Client: An aspartate in one of the target's loops forms a salt bridge with my starting binder. The target is a putative taurine catabolism dioxygenase from Gammaproteobacteria.

Target sequence: MNIKPVAGAIGAEVSDVDLCNPMTDDMKRSLRELVNRHELVFFRDQAITPAQQRDLAALFGPLQSHPAYDTVPDLPEVMVLESTPEKPSKIEVWHSDMTFRQHPPSITVLRGVEIPSVGGDTLWASMTAAYEALSPGMQRYLQDLTAVHDFSQGFKESLSEEGGRERLADALANNPPVRHPVIQTHPETGRKAIFVNALFTTHIEGISPLESAEVLQFLYKHSTTPEFTCRLRWAKDTVVIWDNRSTQHKPVNDFFPALRSLHRVVSEGDSPY

Starting binder: SEEKFEKDKKELEEYLKVYSEQGDYDFIFSILRYYITNAESEEEFKKVAKAAKKYGYIDEEALDFLYEVFKKRKK

Predicted structure:
């Protein structure tokens, strides 16, 4: 196994490993340690099956299934994320996945299935590096604050379309607004991370509306500074494992009208604290 | 309590002021959903809805939907 960091704050390429092979207990521990350390790790040329991808994600905890997504037949934990000219990708903002849930994801395993020859990269940012770069006064100010995350915030384009609210009604009813700390403590490393994002966060409680709006805009700008980021150029059979608790990511939607398809498996996380 | 509701109403009106000047109507739906989660009675829901209508940003479809969400949460 060879490890090459790809940026100063986040991201490592892992090579000289075949994810098709059964993992020893030592390899499983090493992989968990690499994900904690680098927050995002990726592997090239891994022709794993959807079932192998599911089993890889299961190393990090119980898996989610999501009835609102297309899945691989007979594998409800393996989501199909597909962008076509008829159904283009809509999300273009920095976010962590599903922070509108009481138990947001912990680990995501994503595999490139069909990748455009040019475009469709993904950016990640370290929320731990971003937190550590804040002044001590800002860290103290944020430490006890709670923010609200809302499903309707992340799907507002779909909800504003004619009939959109009716199509998403069950999802809205099942995902009421939830509260999470503005600064999350990572349950395995103890590191603190900024835990607000432009896709799902509505506001910070306990401060004035104007303070909430301005503090959130500052955090969004600060936390996505290039020094905290890395950029991945996808290829078929690239496998990425990232920590949803300590990162945000942004898809780059610059590949229309090409097809782009990925498979995603998600480990359920604990309630953030 | 009536004190908490009046504080929530004031905060909502401030949010509507901040975000309506920017034309962010989708935020307005989300912030209304948040405050409606805290409504304890049909009277409180109606007061939140009236505040939102004052600024002209809520359509009847959205309001009907928020009312259905409110009824489900009371169960």
């Amino acid at each position: 196994m060879n490890i090459k960091p790809v940026a100063g704050a986040i991201g490592a390429e892992v090579s000289d490993v075949d994810l098709c092979n059964p993992m020893t207990d030592d390899m499983k521990r090493s992989l968990r340690e690499l994900v904690n350390r680098h927050e995002l790790v990726f592997f090239r040329d891994q022709a794993i099956t959807p079932a192998q991808q599911r089993d890889l994600a299961a190393l990090f905890g119980p898996l989610q299934s999501h009835p609102a997504y297309d899945t691989v037949p007979d594998l409800p934990e393996v989501m199909v994320l597909e962008s076509t000219p008829e159904k283009p990708s809509k999300i273009e903002v920095w976010h962590s996945d599903m922070t509108f849930r009481q138990h947001p994801p912990s680990i995501t395993v994503l595999r490139g299935v069909e990748i455009p020859s040019v475009g469709g990269d993904t950016l990640w940012a370290s929320m731990t590096a971003a937190y550590e770069a804040l002044s001590p006064g800002m860290q103290r100010y944020l430490q006890d604050l709670t923010a609200v995350h809302d499903f309707s915030q992340g799907f507002k384009e779909s909800l504003s379309e004619e009939g959109g609210r009716e199509r998403l009604a069950d999802a809205l009813a099942n995902n009421p607004p939830v509260r999470h700390p503005v600064i999350q403590t990572h349950p395995e490393t103890g590191r603190k991370a900024i835990f607000v994002n432009a896709l799902f966060t509505t506001h910070i409680e306990g401060i004035s509306p104007l303070e909430s709006a301005e503090v959130l805009q500052f955090l969004y700008k600060h936390s996505t500074t290039p020094e905290f980021t890395c950029r991945l150029r996808w290829a078929k059979d690239t496998v990425v494992i990232w920590d949803n608790r300590s990162t945000q990511h942004k898809p780059v939607n610059d590949f229309f009208p090409a097809l782009r398809s990925l498979h995603r498996v998600v480990s359920e996380g604990d309630s953030p604290y | 309590s009536e004190e908490k509701f009046e504080k929530d109403k004031k905060e909502l009106e401030e949010y509507l002021k901040v975000y309506s000047e920017q034309g962010d109507y989708d935020f307005i739906f989300s912030i209304l959903r948040y405050y409606i989660t805290n409504a304890e009675s049909e009277e409180e829901f109606k007061k939140v809805a009236k505040a939102a209508k004052k600024y002209g940003y809520i359509d009847e479809e959205a309001l009907d939907f928020l009312y259905e969400v409110f009824k489900k949460r009371k169960k």

Consultant: That is target Asp150, paired with binder Arg33. Binder helix 2 covers this area, helix 1 lies against target Pro209, and helix 4 meets target Leu172. Every residue we discuss numbered above 75 is the target's, and the rest are the binder's. All structures and effects here come from computed predictions of the interface, not from measurement.

Client: Give a verdict on Tyr15 to Trp, Val18 to Phe, Tyr34 to Phe and Ala62 to Thr: tighter, looser or the same binding?

Consultant: Tighter, as predicted, so this becomes the current lead. In helix 1, Trp15 keeps His203 and Pro209 and adds Ser212, while Phe18 rests against Pro209, Leu210 and Ala213, a patch valine only grazed. Phe34 gives up a hydrogen bond to Glu205 but gains Pro177 and Arg179. Thr62 has no lasting contact. Fuller nonpolar packing probably helps, though no single substitution can be credited.

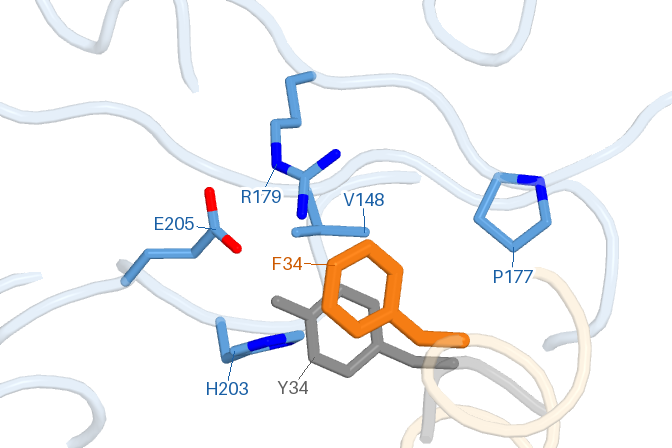
Tyr34 to Phe, with the old side chain gray, the new one orange, and target residues including Val148, His203 and Glu205 blue. Each close-up shows one of several predicted models, with close polar atoms joined by dashes; the discussion ignores those that don't recur across predictions.

Client: Will the target be bound less tightly after Trp15 to Tyr and Arg33 to Gln?

Consultant: Yes, far less tightly in the prediction, which finds no reliable placement for the binder. Arg33 pairs with Asp150 and hydrogen-bonds to the backbone of Leu172 and Asn175, whereas glutamine is shorter and uncharged. Since the starting binder docks with Tyr15, losing arginine is the likelier cause.

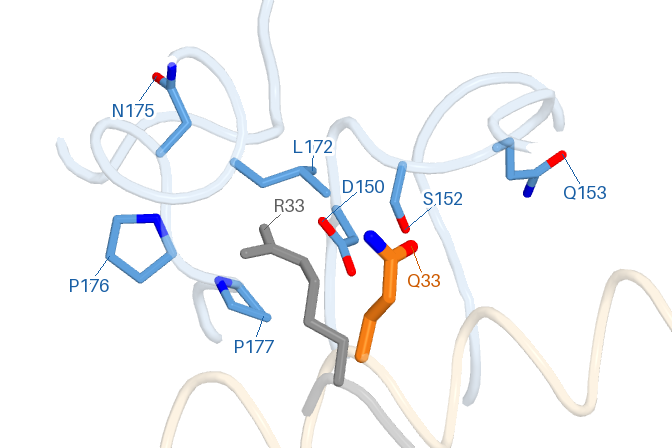
Arg33 to Gln, overlaid on the earlier pose, beside target Asp150, Leu172 and Asn175.

Client: Does binding get worse or better with Phe29 to Leu and Val69 to Ser?

Consultant: Much worse, by prediction, again without a convincing docked arrangement. In the lead, Phe29 touches Ser152, Phe155 and Leu172, and Val69 in helix 4 sits against Ala169, Leu172 and Ala173. Shrinking one and making the other polar may weaken the hydrophobic cover around Leu172.

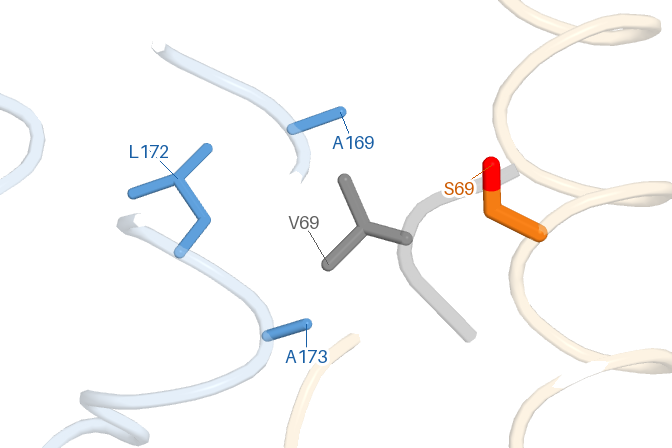
Val69 to Ser, superimposed on the earlier pose, with target Ala169, Leu172 and Ala173.

Client: What is the verdict on Arg33 to Lys and Ile58 to Asn?

Consultant: Looser binding is predicted. Lysine keeps the Asp150 salt bridge but loses both backbone hydrogen bonds, and binder Ser30 loses its bond to Ser152. Loop position 58 has no stable target contact either way. This suggests that charge alone cannot replace arginine's branched set of hydrogen-bond donors.

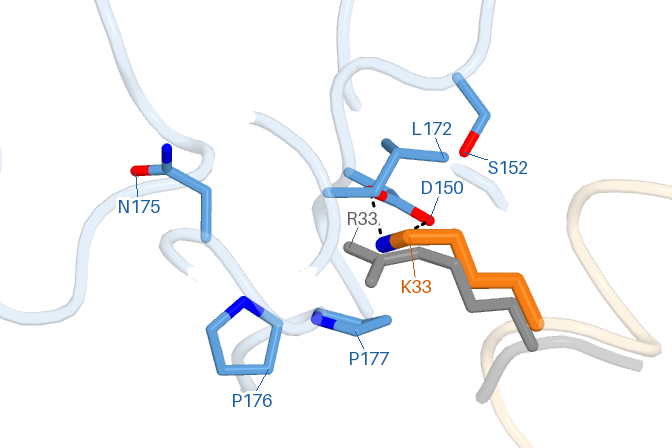
Arg33 to Lys among target Asp150, Leu172 and Asn175.

Client: Is the target held less tightly after Phe18 to Asn and Phe65 to Tyr?

Consultant: Yes, the modelled hold is far weaker, and the binder shifts. Asn18 leaves the Pro209 patch. In helix 4, Phe65 reaches Leu159, Arg165, Leu168, Ala169 and Leu172, but tyrosine keeps only Leu172. Both substitutions bring polar groups to largely nonpolar surfaces, so either could be responsible.

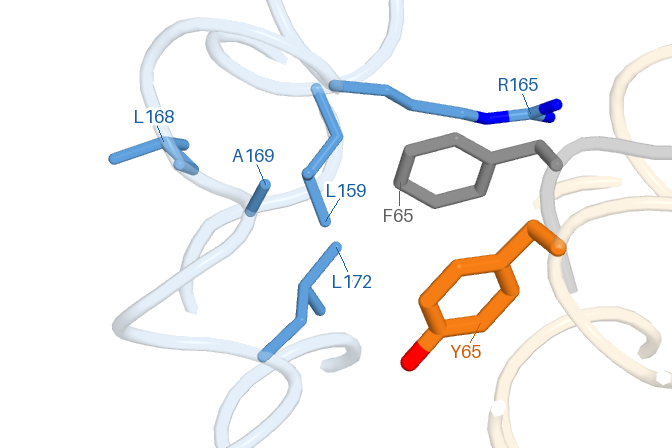
Phe65 to Tyr near target Leu159, Leu168 and Leu172.

Client: Is binding worse or better with Asn38 to Gln and Arg73 to Tyr?

Consultant: Better, according to the prediction, and both are carried forward. Arg73 only brushes Ala173, whereas Tyr73 lies against Pro176. Position 38 skims Arg179 before and after. Aromatic rings pack well on proline, which is a plausible explanation, although the tyrosine is not tested alone.

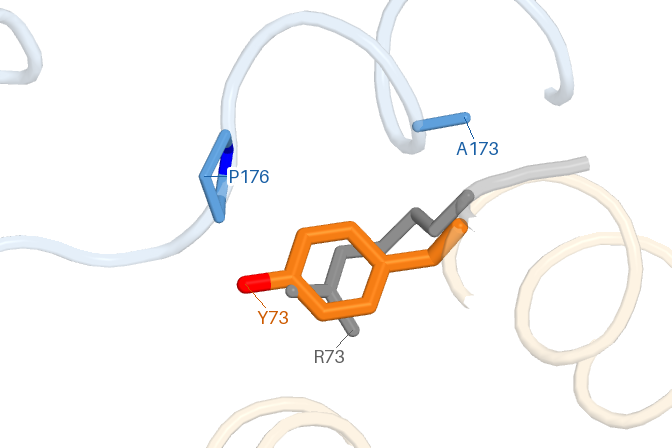
Arg73 to Tyr beside target Ala173 and Pro176.

Client: Tighter, looser or the same with Glu14 to Met and Phe18 to Ile?

Consultant: Looser, as computed. Met14 makes fuller contact with Pro209, but Ile18 covers only Pro209 and Leu210, missing Ala213. The contacts of Arg33 with Pro177 and Lys72 with Ala169 also go. Isoleucine may be too short to span the patch.

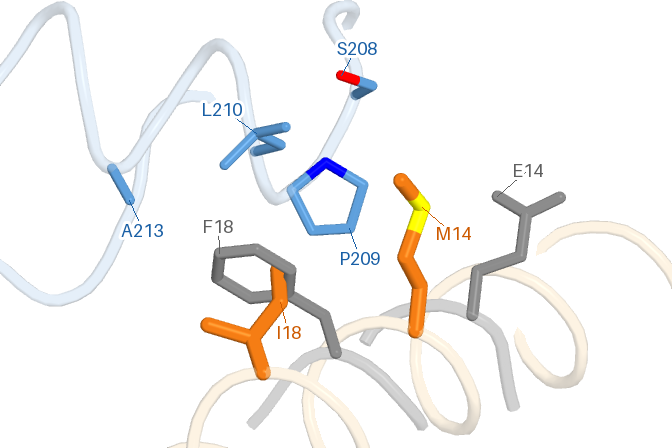
Phe18 to Ile and Glu14 to Met, with target Pro209, Leu210 and Ala213.

Client: Will binding be less tight after Thr37 to Ser and Glu68 to Lys?

Consultant: No, it is predicted to be tighter, making this the current lead. The direct contacts do not explain why: Ser37 touches Pro177 less than threonine does, and Lys68 loses glutamate's faint contact with Arg165. Elsewhere, Phe34 gains Glu205 and Thr62 gains Arg165, while Lys72 leaves Ala169, so the benefit may be indirect.

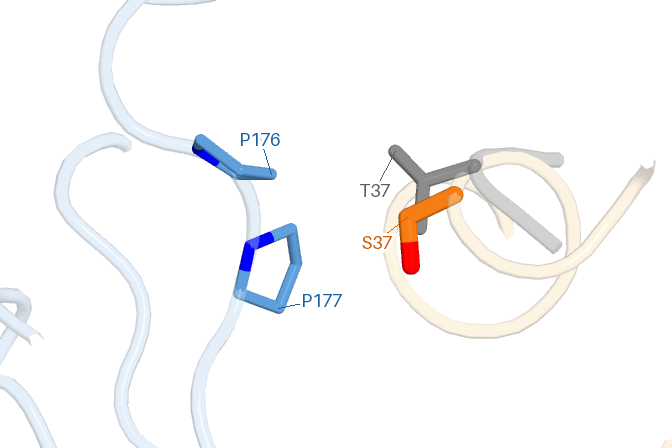
Thr37 to Ser next to target Pro176 and Pro177.

Client: Can you tell me whether Glu14 to Leu, Arg33 to Lys, Phe34 to Gly and Lys72 to Arg make binding worse or better?

Consultant: Far worse is the prediction, with no dependable pose. Glycine removes the ring that contacts Val148, Pro177, Arg179, His203 and Glu205, and Lys33 probably forfeits the backbone bonds again. Those are the main suspects, but the changes at Glu14, near Pro209, and Lys72, paired with Asp170, could contribute.

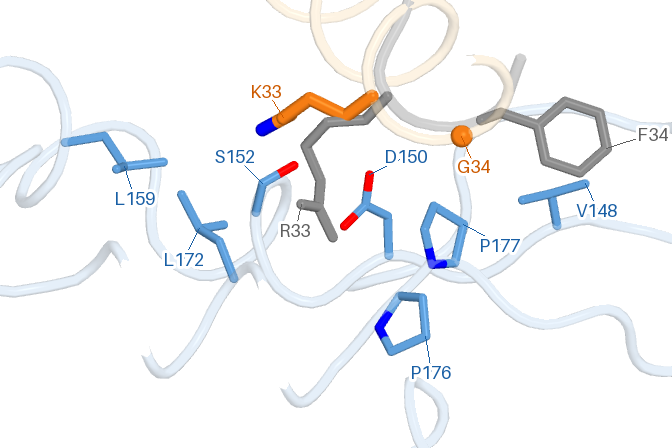
Arg33 to Lys and Phe34 to Gly, overlaid on the earlier pose, with target Val148, Asp150 and Pro177.

Client: Your verdict on Phe29 to Gln and Tyr73 to Arg?

Consultant: Much looser in the model, and the binder docks differently. Gln29 loses the contact with Ser152. Arg73 now engages Asp150 and the backbone of Leu172 and Asn175, which are Arg33's partners in the lead. Earlier designs carry Arg73 without this rearrangement, so I suspect the loss of Phe29.

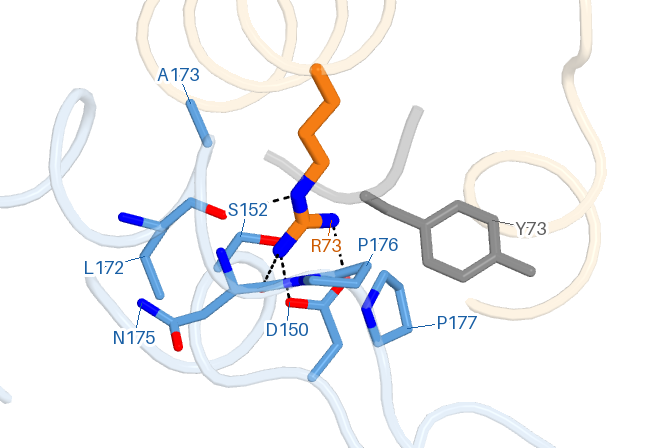
Tyr73 to Arg, with the old binder laid onto the new pose, near target Asp150, Asn175 and Pro176.

Client: Will the target be bound less tightly after Trp15 to Arg and Glu61 to Asp?

Consultant: Yes, weaker binding is expected. Arg15 keeps His203 and hydrogen-bonds to the backbone of Ile204 and Ile207, but surrenders Pro209 and Ser212. Position 61 hardly reaches Arg165 in either form. The new bonds apparently do not repay the loss of tryptophan's broad face.

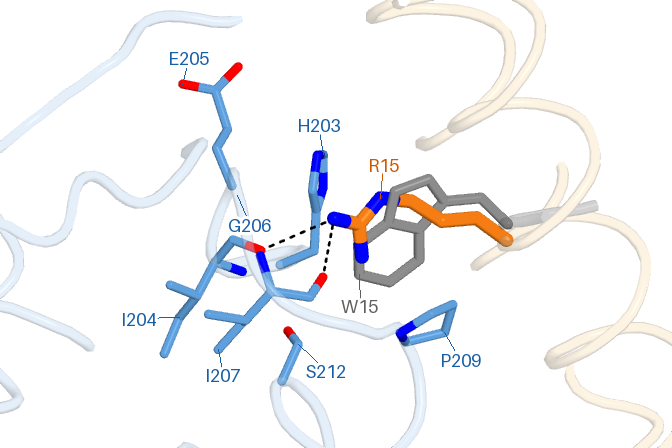
Trp15 to Arg among target His203, Ile204, Ile207 and Pro209.

Client: Worse or better with Phe18 to Trp and Phe29 to Thr?

Consultant: Much worse, the prediction says. Trp18 keeps the same three partners, but Thr29 loses Ser152 and Phe34 loses Glu205. A new salt bridge from Asp26 to Lys156 does not rescue it. This again points to Phe29, though tryptophan's bulk could also matter.

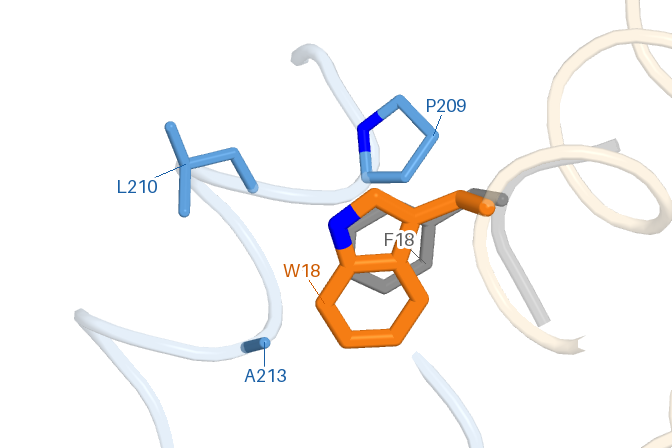
Phe18 to Trp against target Pro209, Leu210 and Ala213.

Client: Give a verdict on Arg33 to Tyr and Tyr73 to Trp.

Consultant: Looser, by prediction. Tyr33 preserves the backbone bonds to Leu172 and Asn175 but cannot form a salt bridge with Asp150. Trp73 adds Pro177 and a backbone bond to Ala173, while some packing elsewhere is lost. Taken with the lysine variants, this suggests that position 33 needs both charge and backbone bonding.

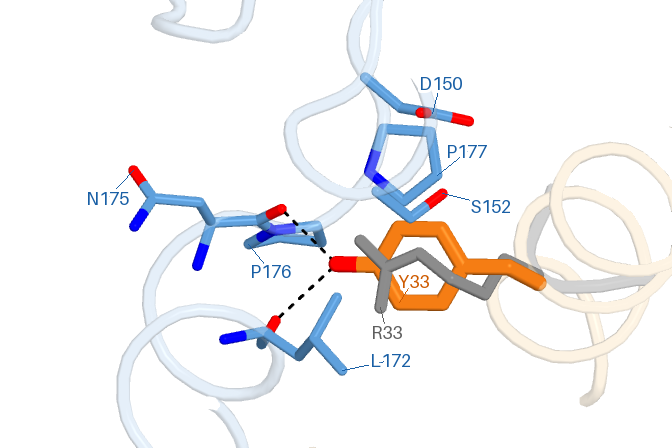
Arg33 to Tyr beside target Asp150, Leu172 and Asn175.

Client: Does the hold loosen after Phe27 to Met and Ser30 to Asn?

Consultant: No, it is predicted to tighten, and this becomes the current lead. In helix 2, Met27 meets Thr202 where phenylalanine met Gln153, and Asn30 retains serine's hydrogen bonds to Ser152 and Gln153. Glu14 settles onto Pro209 and Ser37 onto Pro177, so the pair may improve the overall seating.

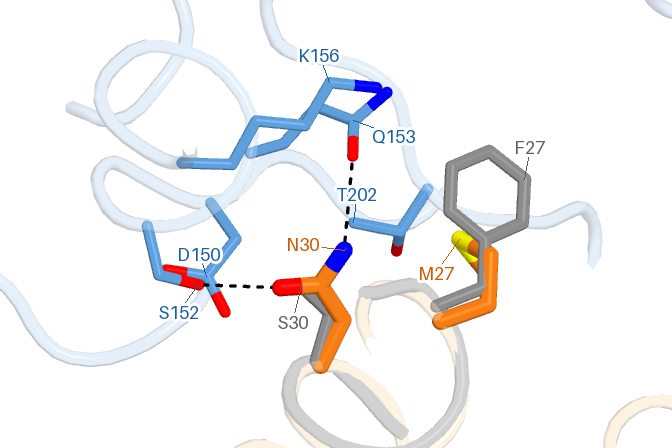
Ser30 to Asn and Phe27 to Met, with target Ser152, Gln153 and Thr202.

Client: Does binding get worse or better with Lys9 to Leu and Lys10 to Ala?

Consultant: Far worse, as modelled. The binder shifts and Ser37 leaves Pro177. Neither of these helix 1 positions holds a target contact before or after, so the contacts do not account for so large a loss.

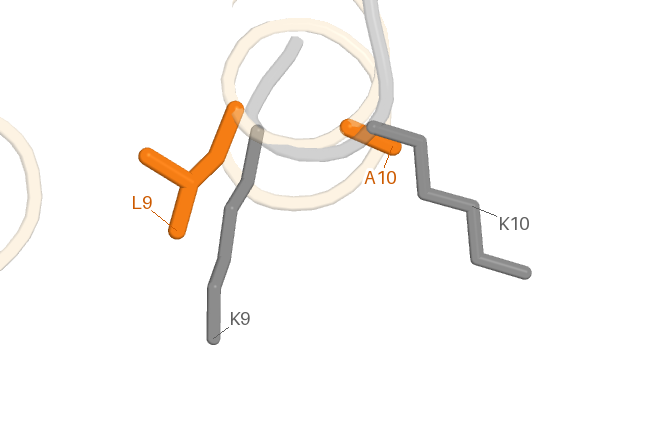
Lys9 to Leu and Lys10 to Ala, with the old binder laid onto the new pose and no target residue close enough to draw.

Client: Tighter, looser or unchanged with Met27 to Glu and Phe65 to His?

Consultant: Much looser is the expectation. Glu27 trades Thr202 for a salt bridge with Lys156. His65 keeps Leu172 but loses Arg165 and Ala169, and binder Glu61 comes near the like-charged Glu166. As with tyrosine, a more polar ring at 65 seems a poor fit, though neither is tried alone.

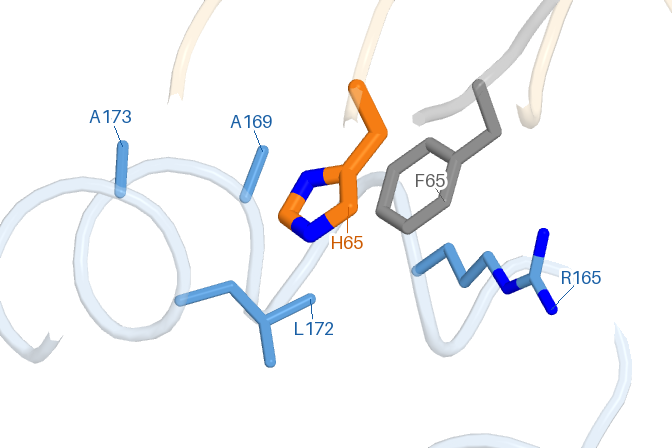
Phe65 to His near target Arg165, Ala169 and Leu172.

Client: Will the target be bound less tightly after Glu14 to Val, Asn30 to Leu, Val69 to Met and Tyr73 to His?

Consultant: Yes, less tightly in the prediction. Leu30 still touches Ser152 and Gln153, but its side chain cannot hydrogen-bond to them. Met69 exchanges Ala173 for Ala169, while Val14 and His73 keep their proline contacts. Phe18, Phe29 and Phe65 each lose packing too, so the cost may be shared.

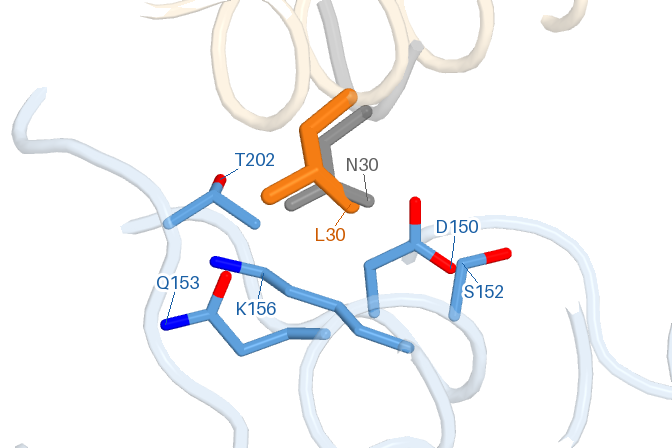
Asn30 to Leu among target Ser152, Gln153 and Thr202.

Client: Which design is best overall?

Consultant: The lead that gained Met27 and Asn30. It also carries Trp15, Phe18, Phe34, Ser37, Gln38, Thr62, Lys68 and Tyr73. Its predicted binding is far better than the starting binder's, with a confidently modelled interface in which Gln38 hydrogen-bonds to Arg179 and Thr62 to Arg165.

Final binder: SEEKFEKDKKELEEWLKFYSEQGDYDMIFNILRFYISQAESEEEFKKVAKAAKKYGYIDEETLDFLYKVFKKYKK

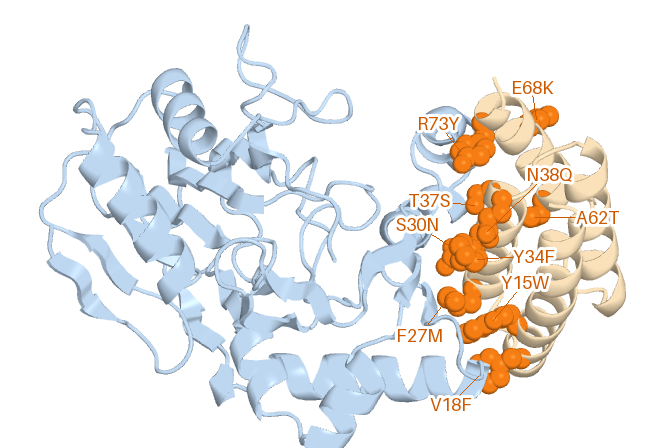
The final complex, with the target pale blue, the binder pale orange, and side chains that differ from the start as orange spheres.

Client: What does this target want from a binder?

Consultant: The predictions favor Arg33, which both pairs with Asp150 and bonds to the nearby target backbone, and a small polar side chain at 30 for Ser152 and Gln153. Around these they favor aromatic packing: Trp15 and Phe18 on the Pro209 helix, Phe29 by Ser152, Phe34 over Val148 and His203, and Tyr73 on Pro176. Nonpolar Phe65 and Val69 suit the Leu172 helix.

They disfavor replacing Arg33 or Phe29, making the packing positions smaller or more polar, and trading packing for new salt bridges or hydrogen bonds. Even the pair Lys9 and Lys10, outside the interface, looks worth keeping. Because every variant combines substitutions, each preference remains an inference.